# Shaping a minibinder against a radical SAM protein

A phenylalanine sits beside a tyrosine in a surface loop of the target, a radical SAM protein from the Bacteroidota/Chlorobiota group. This aromatic loop, a nearby strand and one face of a helix form the site addressed by a 93-residue minibinder.

Target sequence: MNSIDRLYERLKNCDICPHSCNVNRLEGETGTCGMTAELVVASYGPHFGEEPELVGYFGSGTIFLSGCNLLCVFCQNYTISHCREGRIYSVSELVDVMLRLQEIGCHNINFVTPTHYAPQLAKAIVEAKSLGLTIPIVYNSSGYDKVDTLRELEGLIDIYMPDLKFVSPEKSEIYTEASDYFTYASAALIEMYRQVGNLVVRNGIARRGLIIRHLILPDNQSDTIEIIDFIAENIGTDVYLNLMDQYYPRYYAYQYPKISRSIIPEEYKYYIDYAKSKGFWNPKYIYSQV

Starting binder: MKTFKITVNGVEVDVTVDGTEPGNAEFKDLKGDRVDIAIHRPEDDKFEVNVVVLDKDDDIDKWAFVRVTIDVAEKGKEFVFKIPYMDATIKLQ

Folding the sequences together gives this model.
């Protein structure tokens, strides 16, 4: 049984992501992510709102997938993640989209959020490569991933781009209902780094490697110091780390007083200065988002 | 600073490339389709121009694109493309 068949078998008692809901998605049941075995695509096209190395000159070929296995109360894409907008695609139709994004000049195929679709995406990636896909595959996830699932994807993913959102079980419980977030996200990050290493950039364009995203929440609600320390001690300080300052309360965030505001410049500067003091700031890799 | 005059499906735009920064534009054509233009300068005397039309109803069989390299020496020459779903002209001014 190859890795694709093994991944599909796991949908019968789904344990693809850390929730391990044990539902039979092949028979139409759903768990936390809200999806059956059907591949649901919300939208796709060239996207220019990612890191400069992914966007390049002609855009990131972004495919927004419906559902999400981590249901953040502040989700910026809640209509896709929580309301599960989209249309059912066959694997073959997804492959056609991937090849078209390459044809029009996109620098990569950027899957958002891929975690709960690991079997379908593995099949699509293998088929697309057999049909001439040569641009990198980006796995853009919440970080709430399972190491044994990531190992079944080894060799198919060129660029891992996980969030690392929380350290505290209490905070991840409050904001995502997943108190075990860091246990799984930290292990997943280490496995992603093992598979692909530090980011390799050629002529300003990312080709392979790890990009870590951390969205800074107000009042230290995203454990930013602890996140920086963990990465420094377990991955290193020359990794591509994007400390993101663009948090804005969305969805149910206004019901949570400590995150009912954007961060202020002084908060951002504090964390940037801390990361620099740890050795993180390589001007080439860690300069801010626009 | 170099400026391109580009027309796509009835809509005309100017796209400027200044130094090493790429030039780009995004707009809707008269049919409502999304048009993306990106101009990259890989060498001092060469421009790569990419024009993409994306169907407003997400039918990928109706996407169209052209990619052309234009030399500074070709200033003033009008490049004309008539392909399914795209009627475009590109000119380095």

All structures and binding effects described here are computed predictions, and none has been measured in an experiment.

## The edges of the binder's sheet

Candidate 1 combines Asn24Tyr and Trp63Leu. The binder's Asn24, on strand 3, has no lasting target contact, while its loop residue Trp63 lies against the target's Tyr44, Arg100, Leu101 and Ile104. Is this predicted to improve on the starting design?

Result: Yes, an improvement, and both mutations carry forward. Tyr24 meets the target's Phe48 and hydrogen-bonds to its Gly56 backbone. Leu63 touches the target's Arg100 and bonds to it through the binder's backbone. Since the mutations arrive together, neither can take the credit.

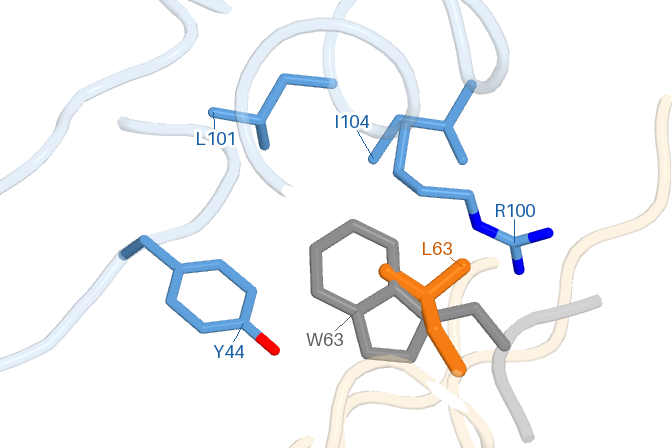
Trp63Leu, with the old side chain gray, the new one orange, and the target's Tyr44, Arg100, Leu101 and Ile104 blue. Here and below, any dashes link polar atoms that lie close in one sampled model; the text follows the consensus of the predictions, so the two can differ.

Candidate 2 makes Tyr24His, replacing the tyrosine that reaches the target's Phe48 and Gly56. Is the modelled effect on affinity enhancing, neutral or detrimental?

Result: Strongly enhancing, and this becomes the best design so far. His24 stays against the target's Phe48 but gives up the hydrogen bond. The contacts do not explain the gain, though the bulkier tyrosine may simply fit this edge poorly.

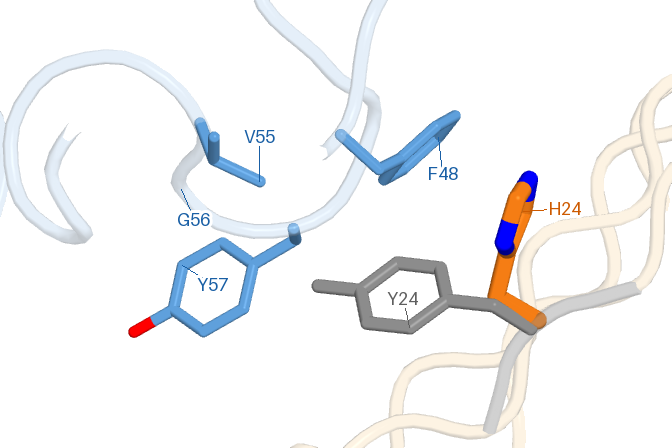
Tyr24His beside the target's Phe48, Val55, Gly56 and Tyr57.

Candidate 3 makes Asp36Phe on strand 4, where the aspartate only grazes the target's Pro46 and Phe48. What net effect on binding is expected?

Result: A net gain, so Phe36 joins His24 and Leu63 in the best design so far. The ring rests on the target's Pro46, although the binder's Arg34 loses its hydrogen bond to that proline's backbone. A nonpolar side chain probably suits this hydrophobic patch better than a carboxylate, which is costly to strip of water.

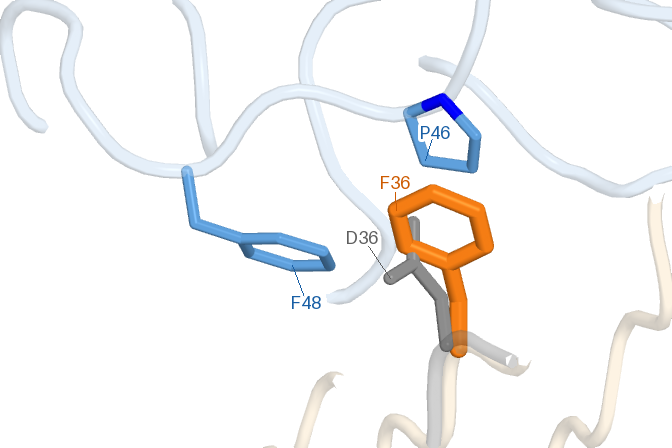
Asp36Phe with the target's Pro46 and Phe48.

## Along the target's aromatic loop and helix

Candidate 4 makes Pro22Ala, in a binder loop that leans on the target's Tyr57. Do the predictions favor it over the best design so far?

Result: No, the two are roughly equal, and Pro22 stays. Alanine hardly reaches Tyr57, while the binder's Glu48 settles against the target's Phe58. The proline's contact appears dispensable.

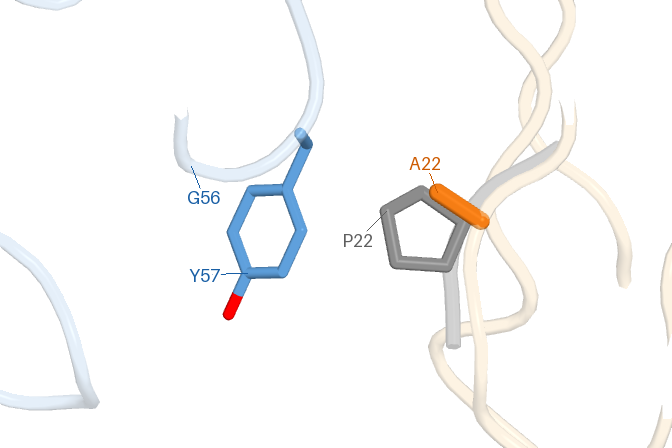
Pro22Ala near the target's Gly56 and Tyr57.

Candidate 5 pairs Pro22Ala with Phe65Leu. Pro22 touches the target's Tyr57, and Phe65, on strand 6, covers Glu103 and Ile104 of the target's helix. How should the computed effect on affinity be classed?

Result: Detrimental, and the pair is dropped. Ala22 keeps the Tyr57 contact here, but Leu65 holds only Ile104. The binder's Leu63 also leaves the target's Arg100, and its Arg67 leaves the target's Phe58. Because Pro22Ala alone is neutral, Phe65Leu is the likely cause, perhaps because leucine covers less of the helix.

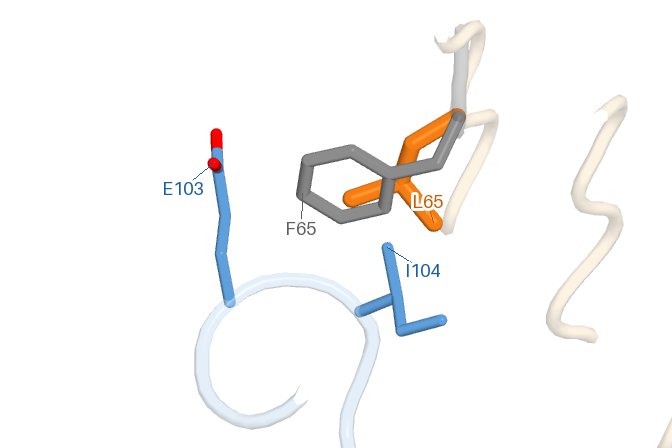
Phe65Leu with the target's Glu103 and Ile104.

Candidate 6 combines Ala38Tyr on strand 4 with Glu48Phe on strand 5. Ala38 nestles against the target's Phe48 and Phe58, and the binder's Glu48 brushes the latter. What is the predicted net effect on binding?

Result: A large net loss, so neither is kept. Tyr38 touches the same rings, the new phenylalanine meets the target's Tyr57, and the binder's Asp58 gains a salt bridge to the target's Arg87. However, the binder's His40, Asn50 and Phe65 lose their links to the target's Phe58, Ile104 backbone and Glu103, respectively. The added bulk may wedge the surfaces apart.

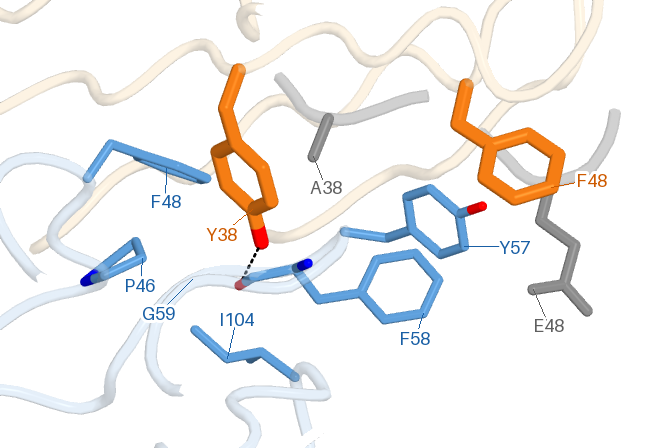
Ala38Tyr and Glu48Phe among the target's Pro46, Phe48, Tyr57, Phe58 and Ile104.

## Between the target's strand and helix

Candidate 7 carries Arg34Val on strand 4 and Leu54Gln on strand 5. Arg34 hydrogen-bonds to the backbone of the target's Tyr44, and Leu54 lies against that residue. Is an improvement expected?

Result: No, a long step backward, and both are discarded. Val34 has no lasting contact, and the binder's Arg67 leaves the target's Phe58. Gln54 both touches Tyr44 and bonds to its backbone, yet this does not rescue the pair. Lost reach at 34, added polarity at 54, or both could be responsible.

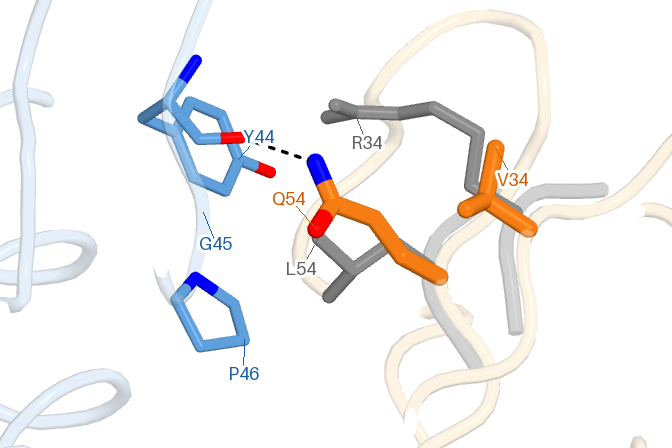
Leu54Gln and Arg34Val by the target's Tyr44, Gly45 and Pro46.

Candidate 8 joins Phe36Tyr to Phe65Leu. Phe36 rests on the target's Pro46, and Phe65 on its Glu103 and Ile104. Is the predicted effect on affinity enhancing, neutral or detrimental?

Result: Strongly detrimental, so both phenylalanines stay. Tyr36 still meets Pro46, but Leu65 only skims the helix. Backbone hydrogen bonds from the binder's Asp58 and Leu63 disappear, as does Arg67's contact with the target's Phe58. The loss exceeds that of candidate 5, suggesting that a hydroxyl at 36 adds a cost, though this pairing does not isolate it.

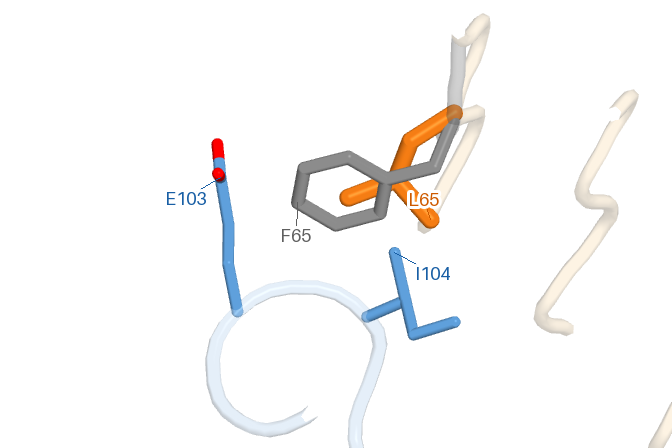
Phe65Leu facing the target's Glu103 and Ile104.

Candidate 9 makes Leu63Asp. This loop leucine touches the target's Arg100 and Ile104, and its backbone bonds to that arginine. What net change in binding is computed?

Result: Essentially none, and Leu63 stays. Asp63 forms a salt bridge with Arg100, which the binder's Phe65 now touches too. Meanwhile the target's Tyr44 loses a hydrogen bond from the binder's Asp58 and contact with its Ile60. The charge pairing plausibly offsets what is lost.

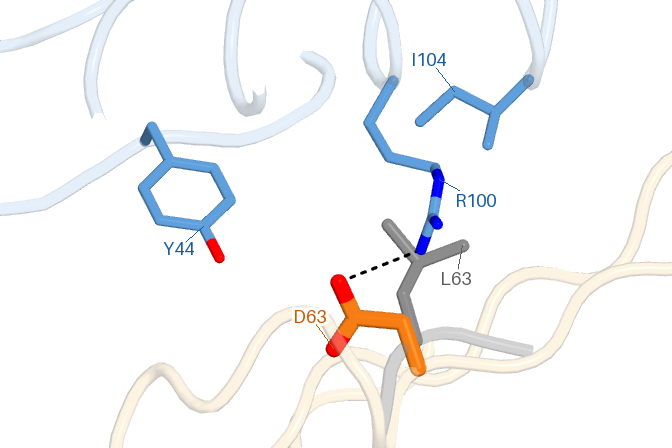
Leu63Asp with the target's Tyr44, Arg100 and Ile104.

Candidate 10 combines His24Ser and Asp58Asn. His24 touches the target's Phe48, while the loop residue Asp58 lies against the target's Tyr44 and bonds to it through its own backbone. Is the pair predicted to beat the best design so far?

Result: No, it is roughly equal and is not adopted. Ser24 loses contact, whereas Asn58 keeps the Tyr44 interactions and adds a hydrogen bond to the target's Ala42 backbone. The effects may cancel, or the gain in candidate 2 may owe more to removing tyrosine than to adding histidine.

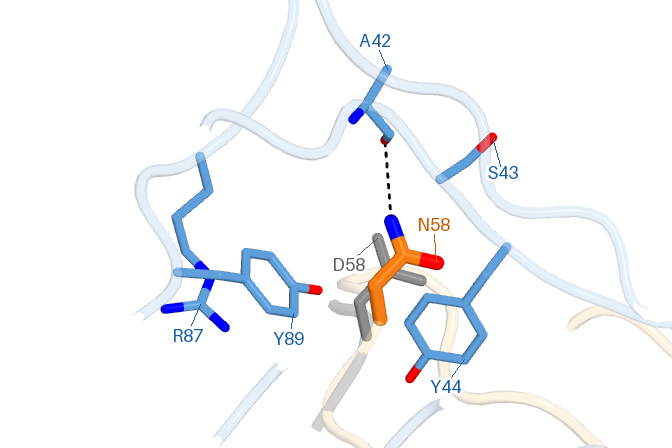
Asp58Asn near the target's Ala42, Ser43, Tyr44, Arg87 and Tyr89.

Candidate 11 pairs Ile60Val with Phe65Leu. The loop residue Ile60 fits against the target's Tyr44, Val97 and Arg100, and Phe65 against its Glu103 and Ile104. How does the modelled effect on affinity classify?

Result: Detrimental, and neither is retained. Val60 touches the target's Asp96 and Arg100 but no longer spans strand and helix, and Leu65 scarcely reaches Glu103. The binder's Arg67 trades the target's Phe58 for a bond to the Glu103 backbone, and its Leu63 loses the Arg100 hydrogen bond. Phe65Leu could account for the loss, leaving valine's share uncertain.

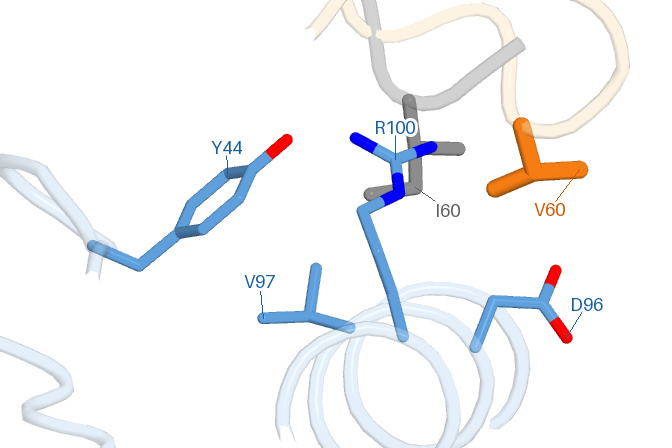
Ile60Val among the target's Tyr44, Asp96, Val97 and Arg100.

## The face of the binder's sheet and its loops

Candidate 12 combines Ala38Tyr and Asn50Ser. Ala38 abuts the target's Phe48 and Phe58, while Asn50, on strand 5, touches Phe58 and hydrogen-bonds to the target's Ile104 backbone. What net effect on binding is predicted?

Result: A large net loss, and the pair is rejected. Tyr38 keeps the ring contacts and takes over the Ile104 bond, but Ser50 only grazes Phe58, and the binder's Phe65 leaves the target's Glu103. Both candidates with Tyr38 fare badly, which suggests crowding, although each includes another mutation.

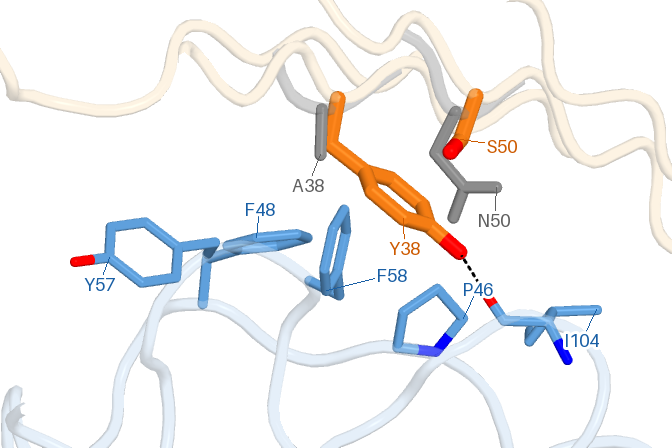
Ala38Tyr and Asn50Ser with the target's Pro46, Phe48, Tyr57, Phe58 and Ile104.

Candidate 13 makes Thr20Ser at a loop position with no persistent target contact. Is it computed to be an improvement?

Result: No, roughly equal, and Thr20 stays. Serine also makes no lasting contact, so the missing methyl group probably matters little. The binder's Phe65 slips off the target's Glu103 without evident cost.

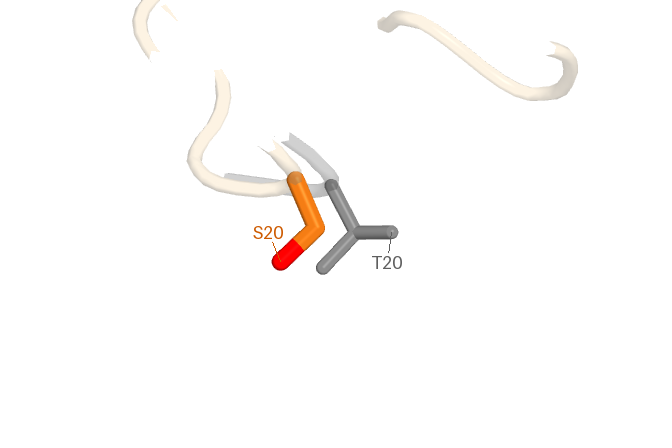
Thr20Ser, with no target residue near enough to be drawn.

Candidate 14 carries Arg34Tyr and Glu48Gly. Arg34 bonds to the target's Tyr44 backbone, and Glu48 lightly touches the target's Phe58. Is the expected effect on affinity enhancing, neutral or detrimental?

Result: Strongly detrimental, so both are dropped. Neither new residue engages the target steadily, and the binder's Arg67 leaves Phe58. Together with candidate 7, this points to a role for arginine's long reach, though glycine could also weaken strand 5.

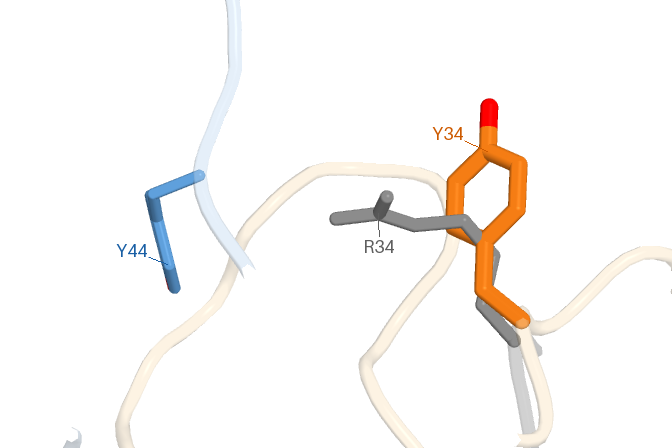
Arg34Tyr with the target's Tyr44.

Candidate 15 joins Val52Thr to Asp58Tyr. Val52, on strand 5, touches the target's Ile104, while Asp58 rests on the target's Tyr44 and offers it a backbone hydrogen bond. What is the net effect on modelled binding?

Result: No appreciable effect, and the best design so far stands. Thr52, shaped much like valine, retains Ile104. Tyr58 keeps the Tyr44 interactions and adds the target's Ser43, although the binder's Leu63 and Arg67 lose contacts. Position 58 probably tolerates change because its hydrogen bond comes from the backbone.

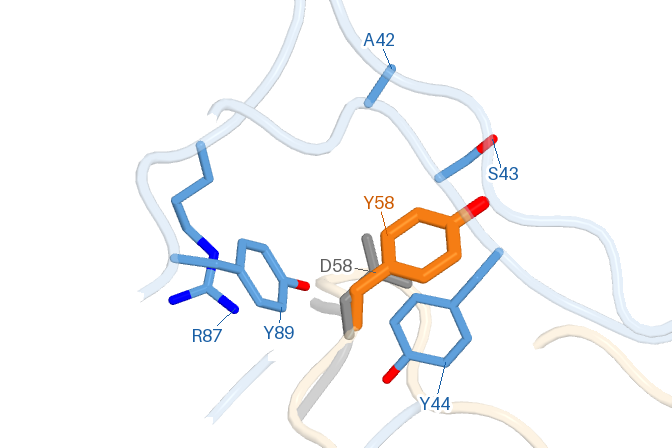
Asp58Tyr beside the target's Ala42, Ser43, Tyr44, Arg87 and Tyr89.

Candidate 16 makes His40Leu on strand 4, where histidine lies against the target's Tyr57 and Phe58. Is this a predicted improvement?

Result: No, a large step backward, and His40 stays. The variant cannot be placed reliably on the target, so its contacts are unknown. Histidine's flat, polar ring may fit the aromatic loop in a way that branched leucine cannot.

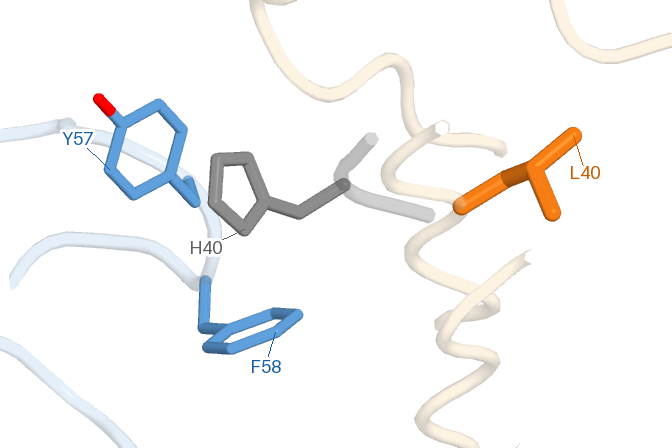
His40Leu, laid onto the earlier design's pose, with the target's Tyr57 and Phe58.

Candidate 17 makes Phe36Val, replacing the ring that rests on the target's Pro46. How should the predicted effect on affinity be classed?

Result: Neutral, and Phe36 stays. Val36 touches the target's Pro46 and Phe48. The binder's Arg34 shifts its bond from the target's Tyr44 to Pro46, its Ile60 gains a backbone bond to Tyr44, and its Leu63 and Arg67 lose some packing. Nonpolar character seems to matter more here than aromaticity.

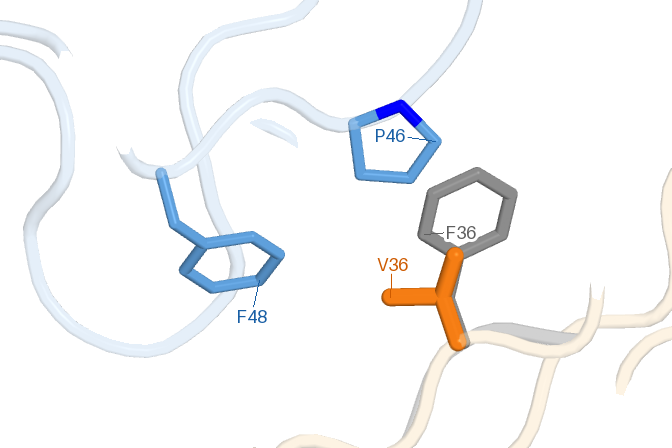
Phe36Val with the target's Pro46 and Phe48.

## The whole interface

The best design overall is candidate 3, which differs from the start by Asn24His, Asp36Phe and Trp63Leu. It is predicted to bind far better than the starting design, and its interface is modelled with confidence.

Final binder: MKTFKITVNGVEVDVTVDGTEPGHAEFKDLKGDRVFIAIHRPEDDKFEVNVVVLDKDDDIDKLAFVRVTIDVAEKGKEFVFKIPYMDATIKLQ

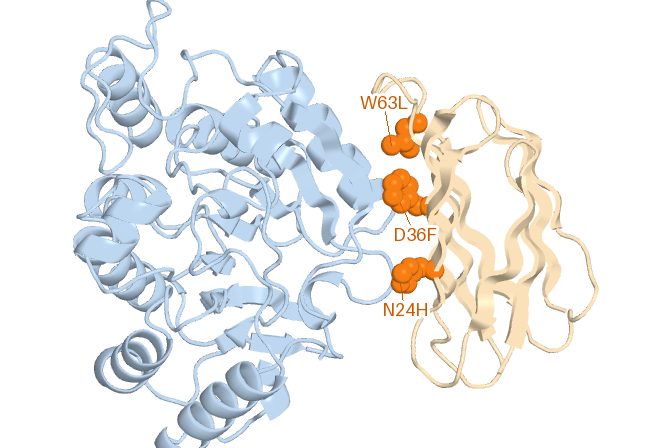
The final complex, with the target pale blue, the binder pale orange, and side chains that differ from the start as orange spheres.

Against the target's Phe48, Tyr57 and Phe58, the predictions favor a close-fitting binder sheet with histidine at 40, a small alanine at 38 and a hydrogen-bonding asparagine at 50. Along the target's strand, they favor a nonpolar phenylalanine or valine at binder position 36, a backbone-reaching arginine at 34 and leucine at 54. On the helix, they favor the binder's broad Phe65, with its Ile60 bridging to the strand. Of these preferences, only those at 36 and 40 rest on single mutations.

Binder positions 20, 22, 52, 58 and 63 accept the alternatives tried on the best design, and position 24 does far better with histidine than with tyrosine. The predictions argue against leucine at 40 or 65 and aspartate at 36, and, less certainly, against tyrosine at 36 or 38 and the loss of Arg34.